# Fitting a helical minibinder to a peroxiredoxin-like protein

A surface that mixes oily side chains with charged and polar groups poses a chemical problem: a binder must cover the former without cutting the latter off from water, unless it supplies new partners for them. The site here, on a peroxiredoxin-like family protein from Bacillales, is such a surface.

Target sequence: MNDFQLPDATGKMISIMDKLKDGPVILTFYRGGWCPYCNLELNAYQREFKEIQETGATLMAISPETPDASLSTKEKNELEFIVLSDEKNNVAKQFNLVFSMPDYLIEVYQQSGLDVAGHNGNEDWELPKPATFVIDTSGKIVFAEVNSDYTKRTEPSKVIEIASKY

Starting minibinder, 74 residues: QQEEFEKRIAEKMLELIKDFKKDRNFEKAAKKVREIRKEVREKGSDREILFLGFIAVLAFFIRHDDAREIFLEF

Modelled complex:
């Protein structure tokens, strides 16, 4: 896979290749802290965080939210793992995860008062499909699960099992 | 075909939000949410677009503190 570098919630730049020197990386894409189902998944990862660390893996959660919005998401869910800001979905596009919200759905969001554009710092109305990857220390993707069904999420126990092998 | 279904559902969600802004009728809004959800289930659609629509409806009503009953079944 290609290298990338993104700011975490505090604005510190994080390189995936640097983290791969320390062990495998679990990379999970989410929509943002405005999404209740994303918060449930992030909390599930936090509940298993110590077991994840015991595998030697680094857990990184990625969304198109600005660093400030990512910090808010990290703080309200009390997350201890790395939370990255992928403004404009540059990394998510490399993973082929990005879709554009159609105009009729954008109008529903605008009338609802849910300020997705504010969370993302732009008016692109592009979102990643939720997905989880496990990347080994050589940079090879050894597990990938893209969730096209909104009722399904990757189970942390499955990811832990995969990461323990690398 | 699926895009036209998704557009019709989104239009119903938009109308629901606009109607509630005018009449503040929670029972009417709750009934409409349930009707939309049933229609989506009967179509067998699990498309992310429709799910995102329900998230927007949920967020709208959560901001109105007395909308809890609408979402007891989500």
């Amino acid at each position: 896979m290609n290298d990338f570098q993104l700011p975490d919630a505090t604005g510190k730049m994080i390189s995936i290749m640097d983290k791969l020197k320390d062990g495998p990386v679990i990379l999970t894409f989410y929509r943002g802290g405005w999404c209740p189902y994303c918060n449930l998944e992030l909390n599930a990862y936090q509940r298993e965080f110590k077991e994840i660390q015991e595998t030697g893996a680094t857990l990184m959660a990625i969304s198109p939210e600005t660093p400030d919005a990512s910090l808010s998401t990290k703080e309200k869910n009390e997350l201890e793992f790395i939370v990255l800001s992928d403004e404009k979905n540059n990394v998510a596009k490399q993973f082929n995860l990005v879709f554009s919200m159609p105009d009729y759905l954008i109008e529903v969001y605008q009338q609802s008062g849910l300020d997705v554009a504010g969370h993302n710092g732009n008016e692109d109305w592009e979102l990643p499909k939720p997905a989880t990857f496990v990347i080994d220390t050589s940079g090879k993707i050894v597990f990938a699960e893209v969730n096209s069904d909104y009722t399904k999420r990757t189970e942390p126990s499955k990811v832990i099992e995969i990461a323990s092998k690398y | 075909q699926q895009e036209e279904f998704e557009k019709r559902i989104a239009e119903k969600m938009l109308e629901l939000i606009k109607d509630f802004k005018k009449d503040r009728n929670f029972e009417k809004a709750a009934k409409k949410v349930r009707e939309i959800r049933k229609e989506v289930r009967e179509k067998g659609s699990d498309r992310e677009i429709l799910f995102l629509g329900f998230i927007a409806v949920l967020a709208f009503f959560i901001r109105h503190d007395d909308a809890r009953e609408i979402f007891l079944e989500f």

The binder's first helix lies along the target helix bearing Tyr104, Val108 and Gln111. Its third helix reaches target Phe99, Tyr109 and the region from Arg31 to Tyr37. Each step introduces mutations into the running best, initially the starting binder. All structures and binding outcomes here are computed estimates that await experimental confirmation.

## Step 1: K7E/L14E/L52M/A56I

With K7E/L14E/L52M/A56I, the modelled complex seems far more loosely bound. No reliable pose emerges, so only the old contacts offer clues. Binder Leu14 lies against target Glu107 and Val108, where a glutamate could meet repulsion, and binder Ala56 faces target Tyr109, where isoleucine may not fit. Neither mutation is isolated, and the starting design stays.

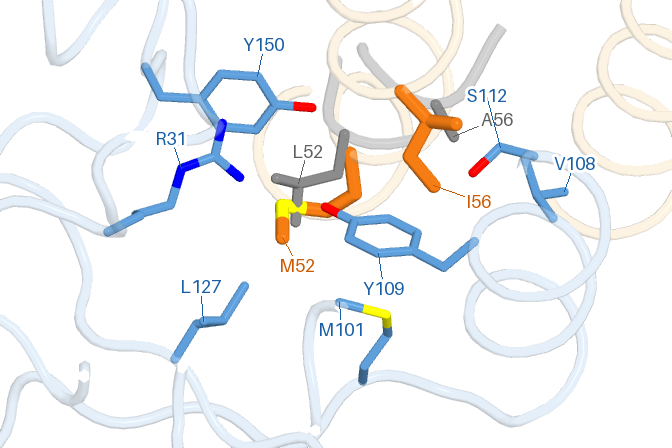
L52M and A56I near target Arg31, Tyr109 and Leu127, with old side chains gray, new ones orange and target residues blue. Only one of the repeated predictions is pictured each time, with dashes for its possible hydrogen bonds; the description keeps to bonds found in a majority of the models.

## Step 2: E3S/A10G/F51A/R63K

Within the binder, E3S/A10G/F51A/R63K decreases predicted affinity. Binder Phe51 spans target Arg31, Tyr37 and Tyr150, whereas alanine reaches only Tyr150. Binder Gly10 merely grazes target Tyr104, and binder Lys63 lacks the arginine's hydrogen bond to the backbone of target Ser112. These losses plausibly add up, and the set is dropped.

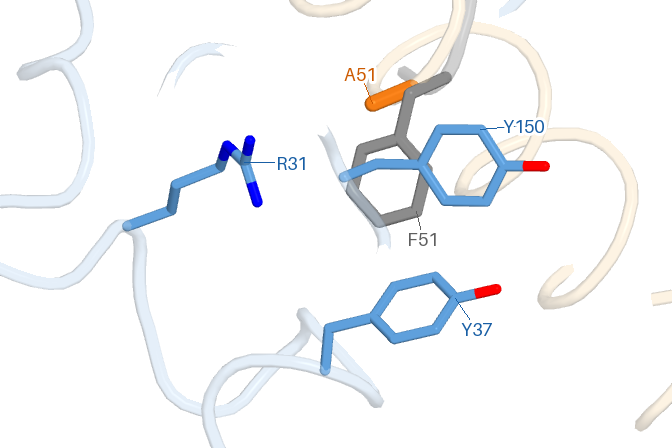
F51A beside target Arg31, Tyr37 and Tyr150.

## Step 3: E6R/A10I/L52R/L58I

Adding E6R/A10I/L52R/L58I is predicted to leave binding about the same. Binder Arg52 gives up the leucine's contacts with target Arg31 and Leu127 and brings positive charge near target Lys129. Meanwhile, binder Ile10 reaches target Val108, and binder Glu48 gains a salt bridge to that same lysine. Gains and losses may cancel; the starting design remains the running best.

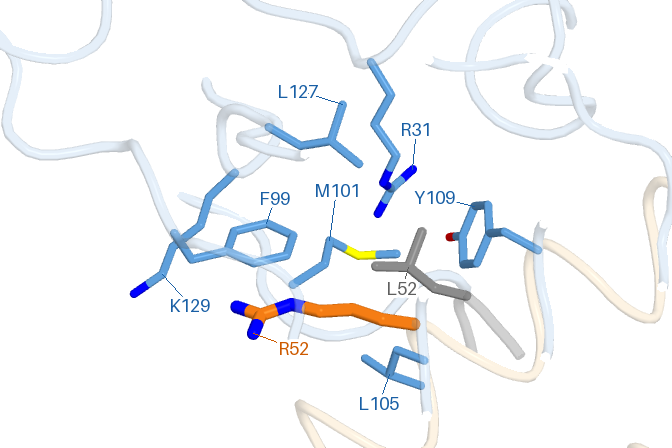
L52R among target Arg31, Phe99, Leu105, Leu127 and Lys129.

## Step 4: I17D/L58H

The computed effect of I17D/L58H is greatly reduced target engagement, and the pair is discarded. The variant cannot be placed with confidence. Beforehand, binder Ile17 rests against target Gln111 and Ser112, and binder Leu58 against target Pro36. Burying more polar groups there may cost too much, especially aspartate, which holds water tightly.

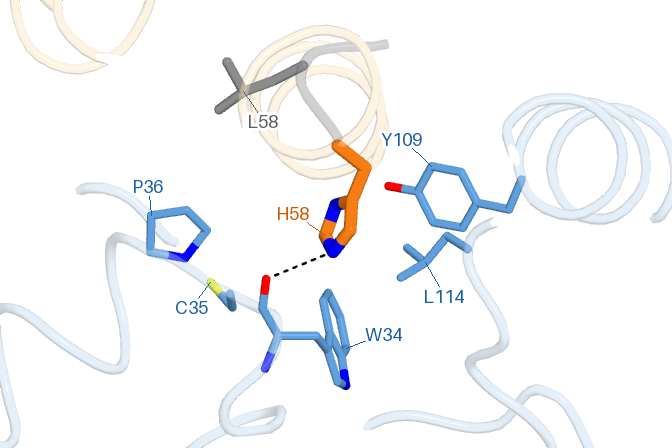
L58H near target Trp34, Cys35 and Pro36.

## Step 5: F51Y/A56E

Swapping in F51Y/A56E is expected to give a weaker binder, so neither mutation is kept. The pose changes: binder Tyr51 now meets target Leu105, while binder Glu56 hydrogen-bonds to target Tyr37. Perhaps a long, charged side chain cannot occupy the alanine's place against target Tyr109, although the added hydroxyl at binder position 51 could also contribute.

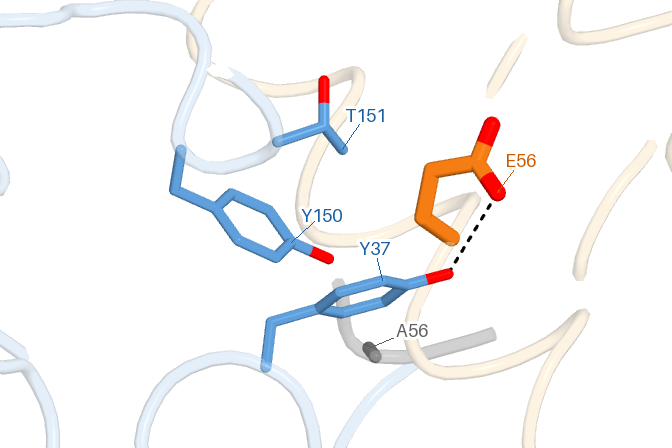
A56E near target Tyr37, Tyr150 and Thr151, with the old binder laid onto the new pose.

## Step 6: G53L/I62L

With G53L/I62L, the modelled complex seems more tightly bound. Binder Gly53 hardly reaches target Leu105, but leucine settles against both Leu105 and Val108. Leucine also favors a helix more than glycine does. Binder position 62 makes no lasting target contact before or after this step, which suggests, without proving, that G53L matters more. Both mutations enter the running best.

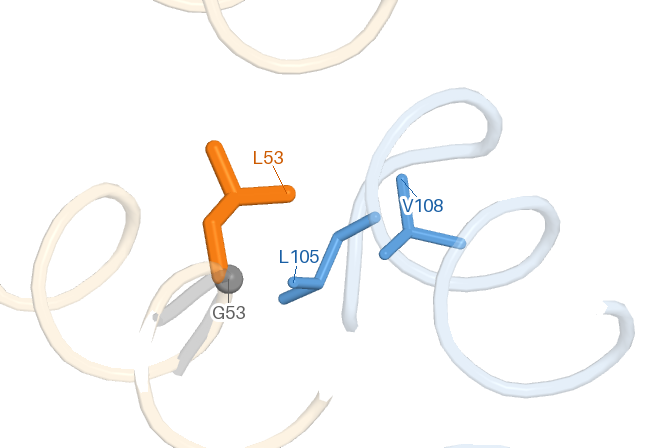
G53L beside target Leu105 and Val108.

## Step 7: E6T/K7L/I55M/A56L

The E6T/K7L/I55M/A56L change sharply decreases predicted affinity and is set aside, having yielded no dependable pose. In the running best, binder Glu6 and Lys7 meet target Tyr104, binder Ile55 meets target Trp34, and binder Ala56 meets target Tyr109. Crowding at position 56 is again a plausible cause, though the other mutations could share the blame.

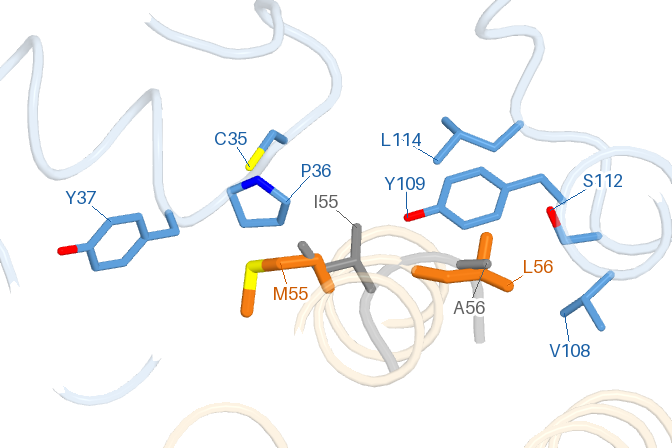
I55M and A56L near target Cys35, Pro36, Tyr37 and Tyr109.

## Step 8: R8L/E48Y/F51H/L58V

Adding R8L/E48Y/F51H/L58V is predicted to make binding tighter, and all four join the running best. Binder Glu48 touches target Phe99 and forms a salt bridge with target Arg31. Tyrosine keeps the Phe99 contact, hydrogen-bonds to Arg31 and the backbone of target Pro128, and lies against target Pro128, Lys129, Pro130 and Ser148. A ring with a polar tip seems well suited to this mixed patch.

Binder His51 trades the phenylalanine's contacts with target Arg31 and Tyr37 for Ser148 and Asp149, retaining Tyr150. Binder Val58 only brushes the target, and binder Leu8 has no stable contact. This step alone cannot divide the credit.

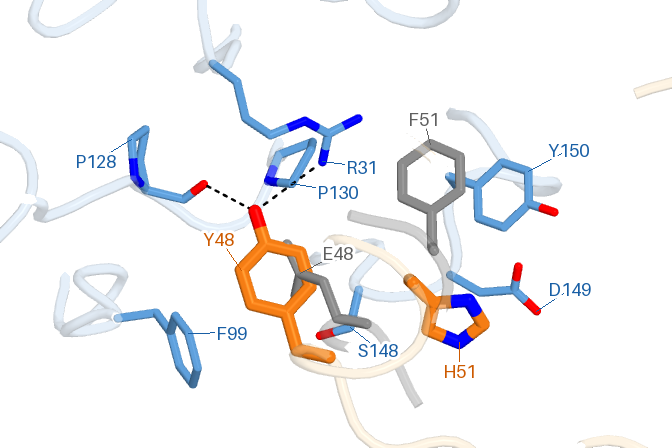
E48Y and F51H among target Arg31, Phe99, Pro128, Pro130, Ser148 and Tyr150.

## Step 9: K21F/D46F/Y48L/F74L

Under K21F/D46F/Y48L/F74L, computed engagement falls far below that of the running best, which stands. Binder Leu48 still touches target Phe99 and Lys129 but cannot make the tyrosine's hydrogen bonds. Binder Phe21 likewise loses the lysine's bonds to target Gln111. Removing binder Asp46 from beside the like-charged target Asp149 apparently cannot compensate.

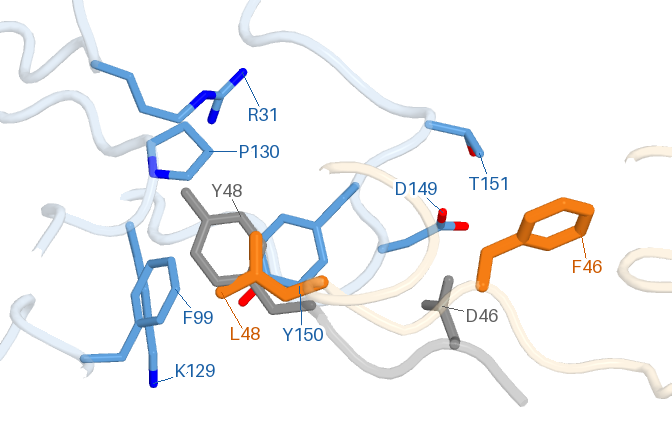
Y48L and D46F near target Arg31, Phe99, Lys129, Asp149 and Thr151.

## Step 10: E3Y/L14F/L52S/R63M

Swapping in E3Y/L14F/L52S/R63M is expected to leave a much weaker binder, and the set is dropped. Binder Ser52 keeps a backbone hydrogen bond to target Tyr109 but loses the leucine's packing against that ring and target Phe99. Binder Met63 cannot replace the arginine's bonds to the target backbone at Ser112 and Gly113. Both losses are likely contributors, since binder positions 3 and 14 keep their partners.

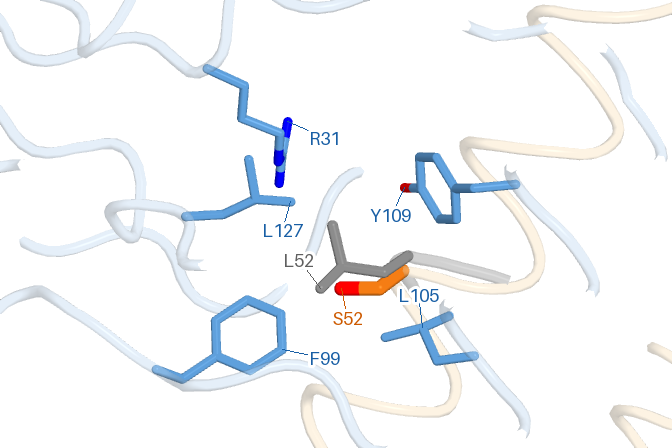
L52S among target Phe99, Leu105 and Tyr109.

## Step 11: K7E/Y48E

With K7E/Y48E, the modelled complex seems more loosely bound, so the running best is unchanged. Binder Glu7 still meets target Tyr104. Binder Glu48 restores the salt bridge to target Arg31 but loses the ring's contacts with target Pro128, Lys129 and Pro130. The charge pair appears to be worth less than the tyrosine's broad fit.

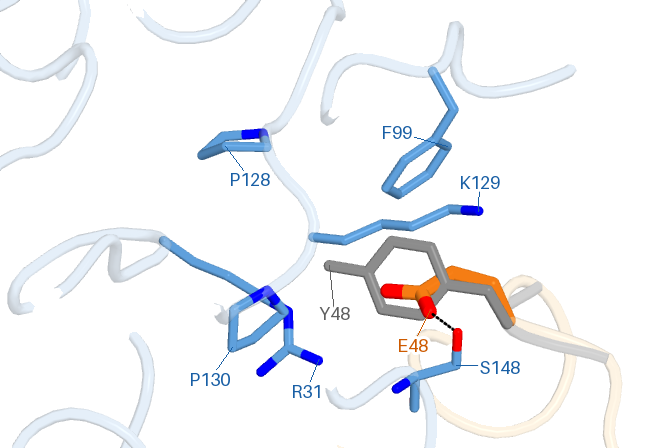
Y48E beside target Arg31, Pro128, Lys129 and Pro130.

## Step 12: K7L/I17Q/K21T/L53I

Within the binder, K7L/I17Q/K21T/L53I greatly decreases predicted affinity and is not kept. Without a trustworthy pose, the cause is uncertain. Binder Lys7, Ile17, Lys21 and Leu53 all contact one target helix, between Tyr104 and Ser112. Threonine may be too short to reach target Gln111, and glutamine may be a poor substitute for nonpolar packing against target Ser112.

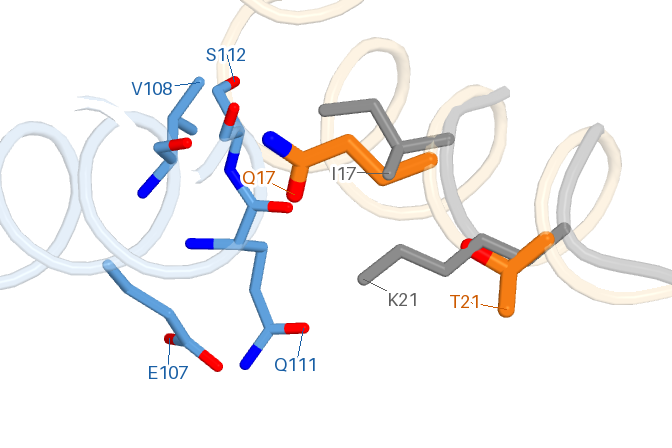
I17Q and K21T near target Gln111 and Ser112, with the variant laid onto the earlier design's pose.

## Step 13: E6V/F74K

Adding E6V/F74K is predicted to make binding weaker, and the pair is discarded. Binder Val6 touches target Tyr104 but lacks the glutamate's hydrogen bond. At the binder's C-terminus, Lys74 loses the backbone hydrogen bond that Phe74 makes to target Tyr37. Leucine preserves that bond in step 9, so a nonpolar side chain may help position the chain end.

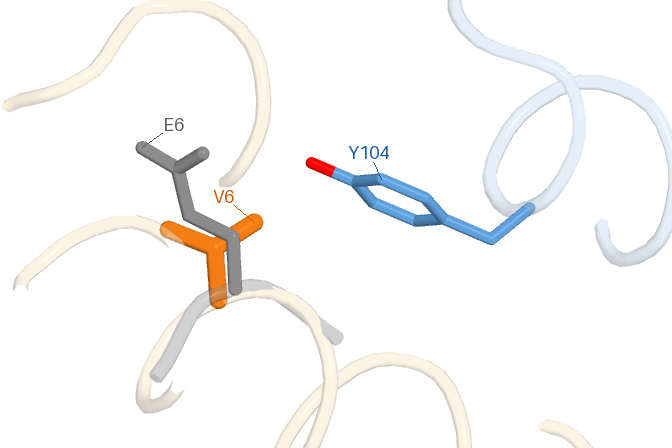
E6V beside target Tyr104.

## Step 14: E6Q/Y48E

The computed effect of E6Q/Y48E is much lower engagement than the running best, which stays. Binder Gln6 retains the hydrogen bond to target Tyr104. Binder Glu48 again loses target Pro128 through Pro130, this time without a salt bridge to target Arg31, and binder Lys21 loses a bond to target Gln111. These differences may explain why the drop exceeds that in step 11.

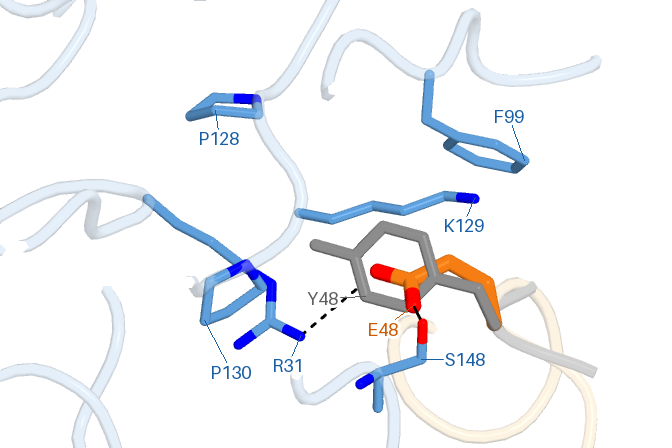
Y48E among target Arg31, Phe99, Pro128 and Ser148.

## Step 15: E6Q/I55T

Swapping in E6Q/I55T is expected to give a weaker binder, and neither mutation is carried forward. Binder Gln6 again preserves its contacts, which directs attention to binder position 55. There isoleucine spans target Cys35, Tyr37 and Tyr150, whereas the smaller, more polar threonine reaches only Tyr37.

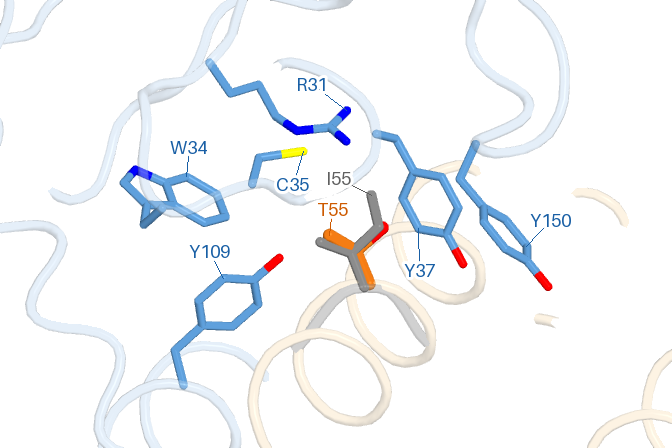
I55T beside target Cys35, Tyr37 and Tyr150.

## Step 16: Y48E/I55T

With Y48E/I55T, the modelled complex seems more loosely bound, and the running best holds. Binder Glu48 pairs with target Arg31 but covers less of the target than tyrosine, while binder Thr55 loses target Cys35 and Tyr150. The contacts do not clearly explain why combining these losses is less damaging than step 14.

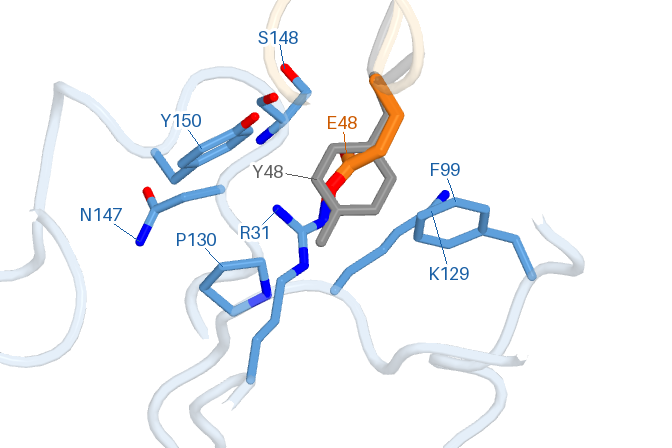
Y48E near target Arg31, Phe99, Lys129 and Pro130.

## Step 17: R34K/I55T

The R34K/I55T change decreases predicted affinity and is dropped. Binder position 34, in the second helix, has no persistent target contact as either arginine or lysine. Binder Thr55 once more keeps only target Tyr37. This is the clearest sign that the isoleucine's packing matters, although an indirect effect of R34K remains possible.

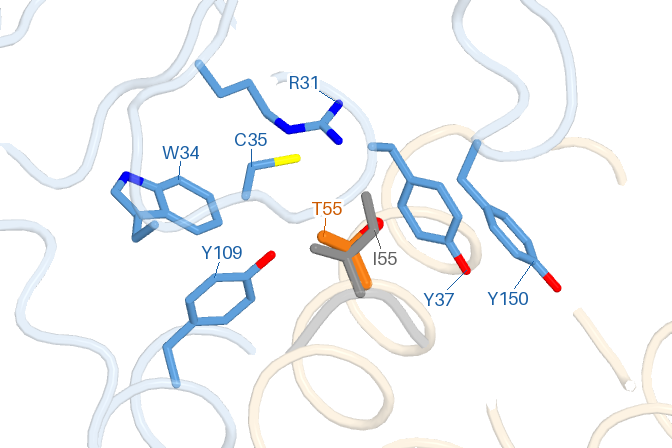
I55T among target Trp34, Cys35, Tyr37 and Tyr150.

## The resulting design

The overall best comes from step 8 and carries R8L/E48Y/F51H/G53L/L58V/I62L. It is predicted to bind far better than the start. Its interface is confidently modelled, with binder Leu62 now resting against target Pro36.

Final sequence: QQEEFEKLIAEKMLELIKDFKKDRNFEKAAKKVREIRKEVREKGSDRYILHLLFIAVVAFFLRHDDAREIFLEF

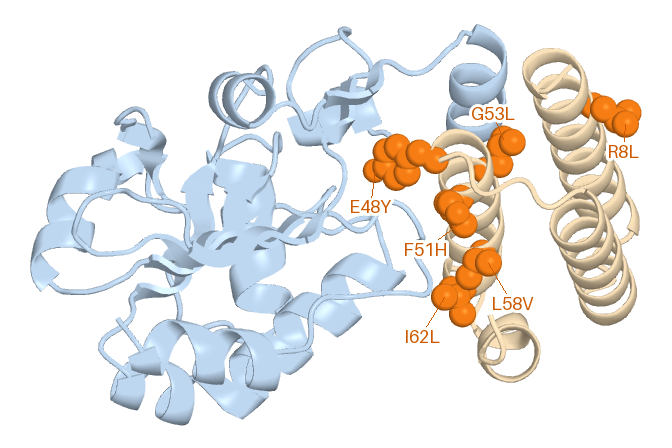
The whole final complex, with the target pale blue, the binder pale orange and side chains that differ from the start as orange spheres.

## What this target wants from a binder

The predictions favor a largely nonpolar face on the binder's third helix, with hydrogen bonds at either end. At binder position 48, they prefer tyrosine to glutamate or leucine, apparently because it both covers target Pro128 through Pro130 and bonds to target Arg31. Binder Leu53 suits target Leu105 and Val108, and binder Ile55 suits target Cys35, Tyr37 and Tyr150. The favored design also has a ring at binder position 51 beside target Tyr150, and binder Arg63 bonding to the target backbone. Binder Leu52 covers target Phe99 and Leu105, though arginine is tolerated there in one combination.

On the binder's first helix, the predictions favor nonpolar Leu14 and Ile17, flanked by a hydrogen-bonding residue at position 6 for target Tyr104 and by Lys21 for target Gln111.

They disfavor binders with a bulky or charged replacement for Ala56, a polar residue at 17, a small polar residue at 52 or 55, or nonpolar replacements for the hydrogen-bonding side chains. Because every mutation comes with others, each preference is an inference, firmest where it recurs, as at binder positions 48, 55 and 56.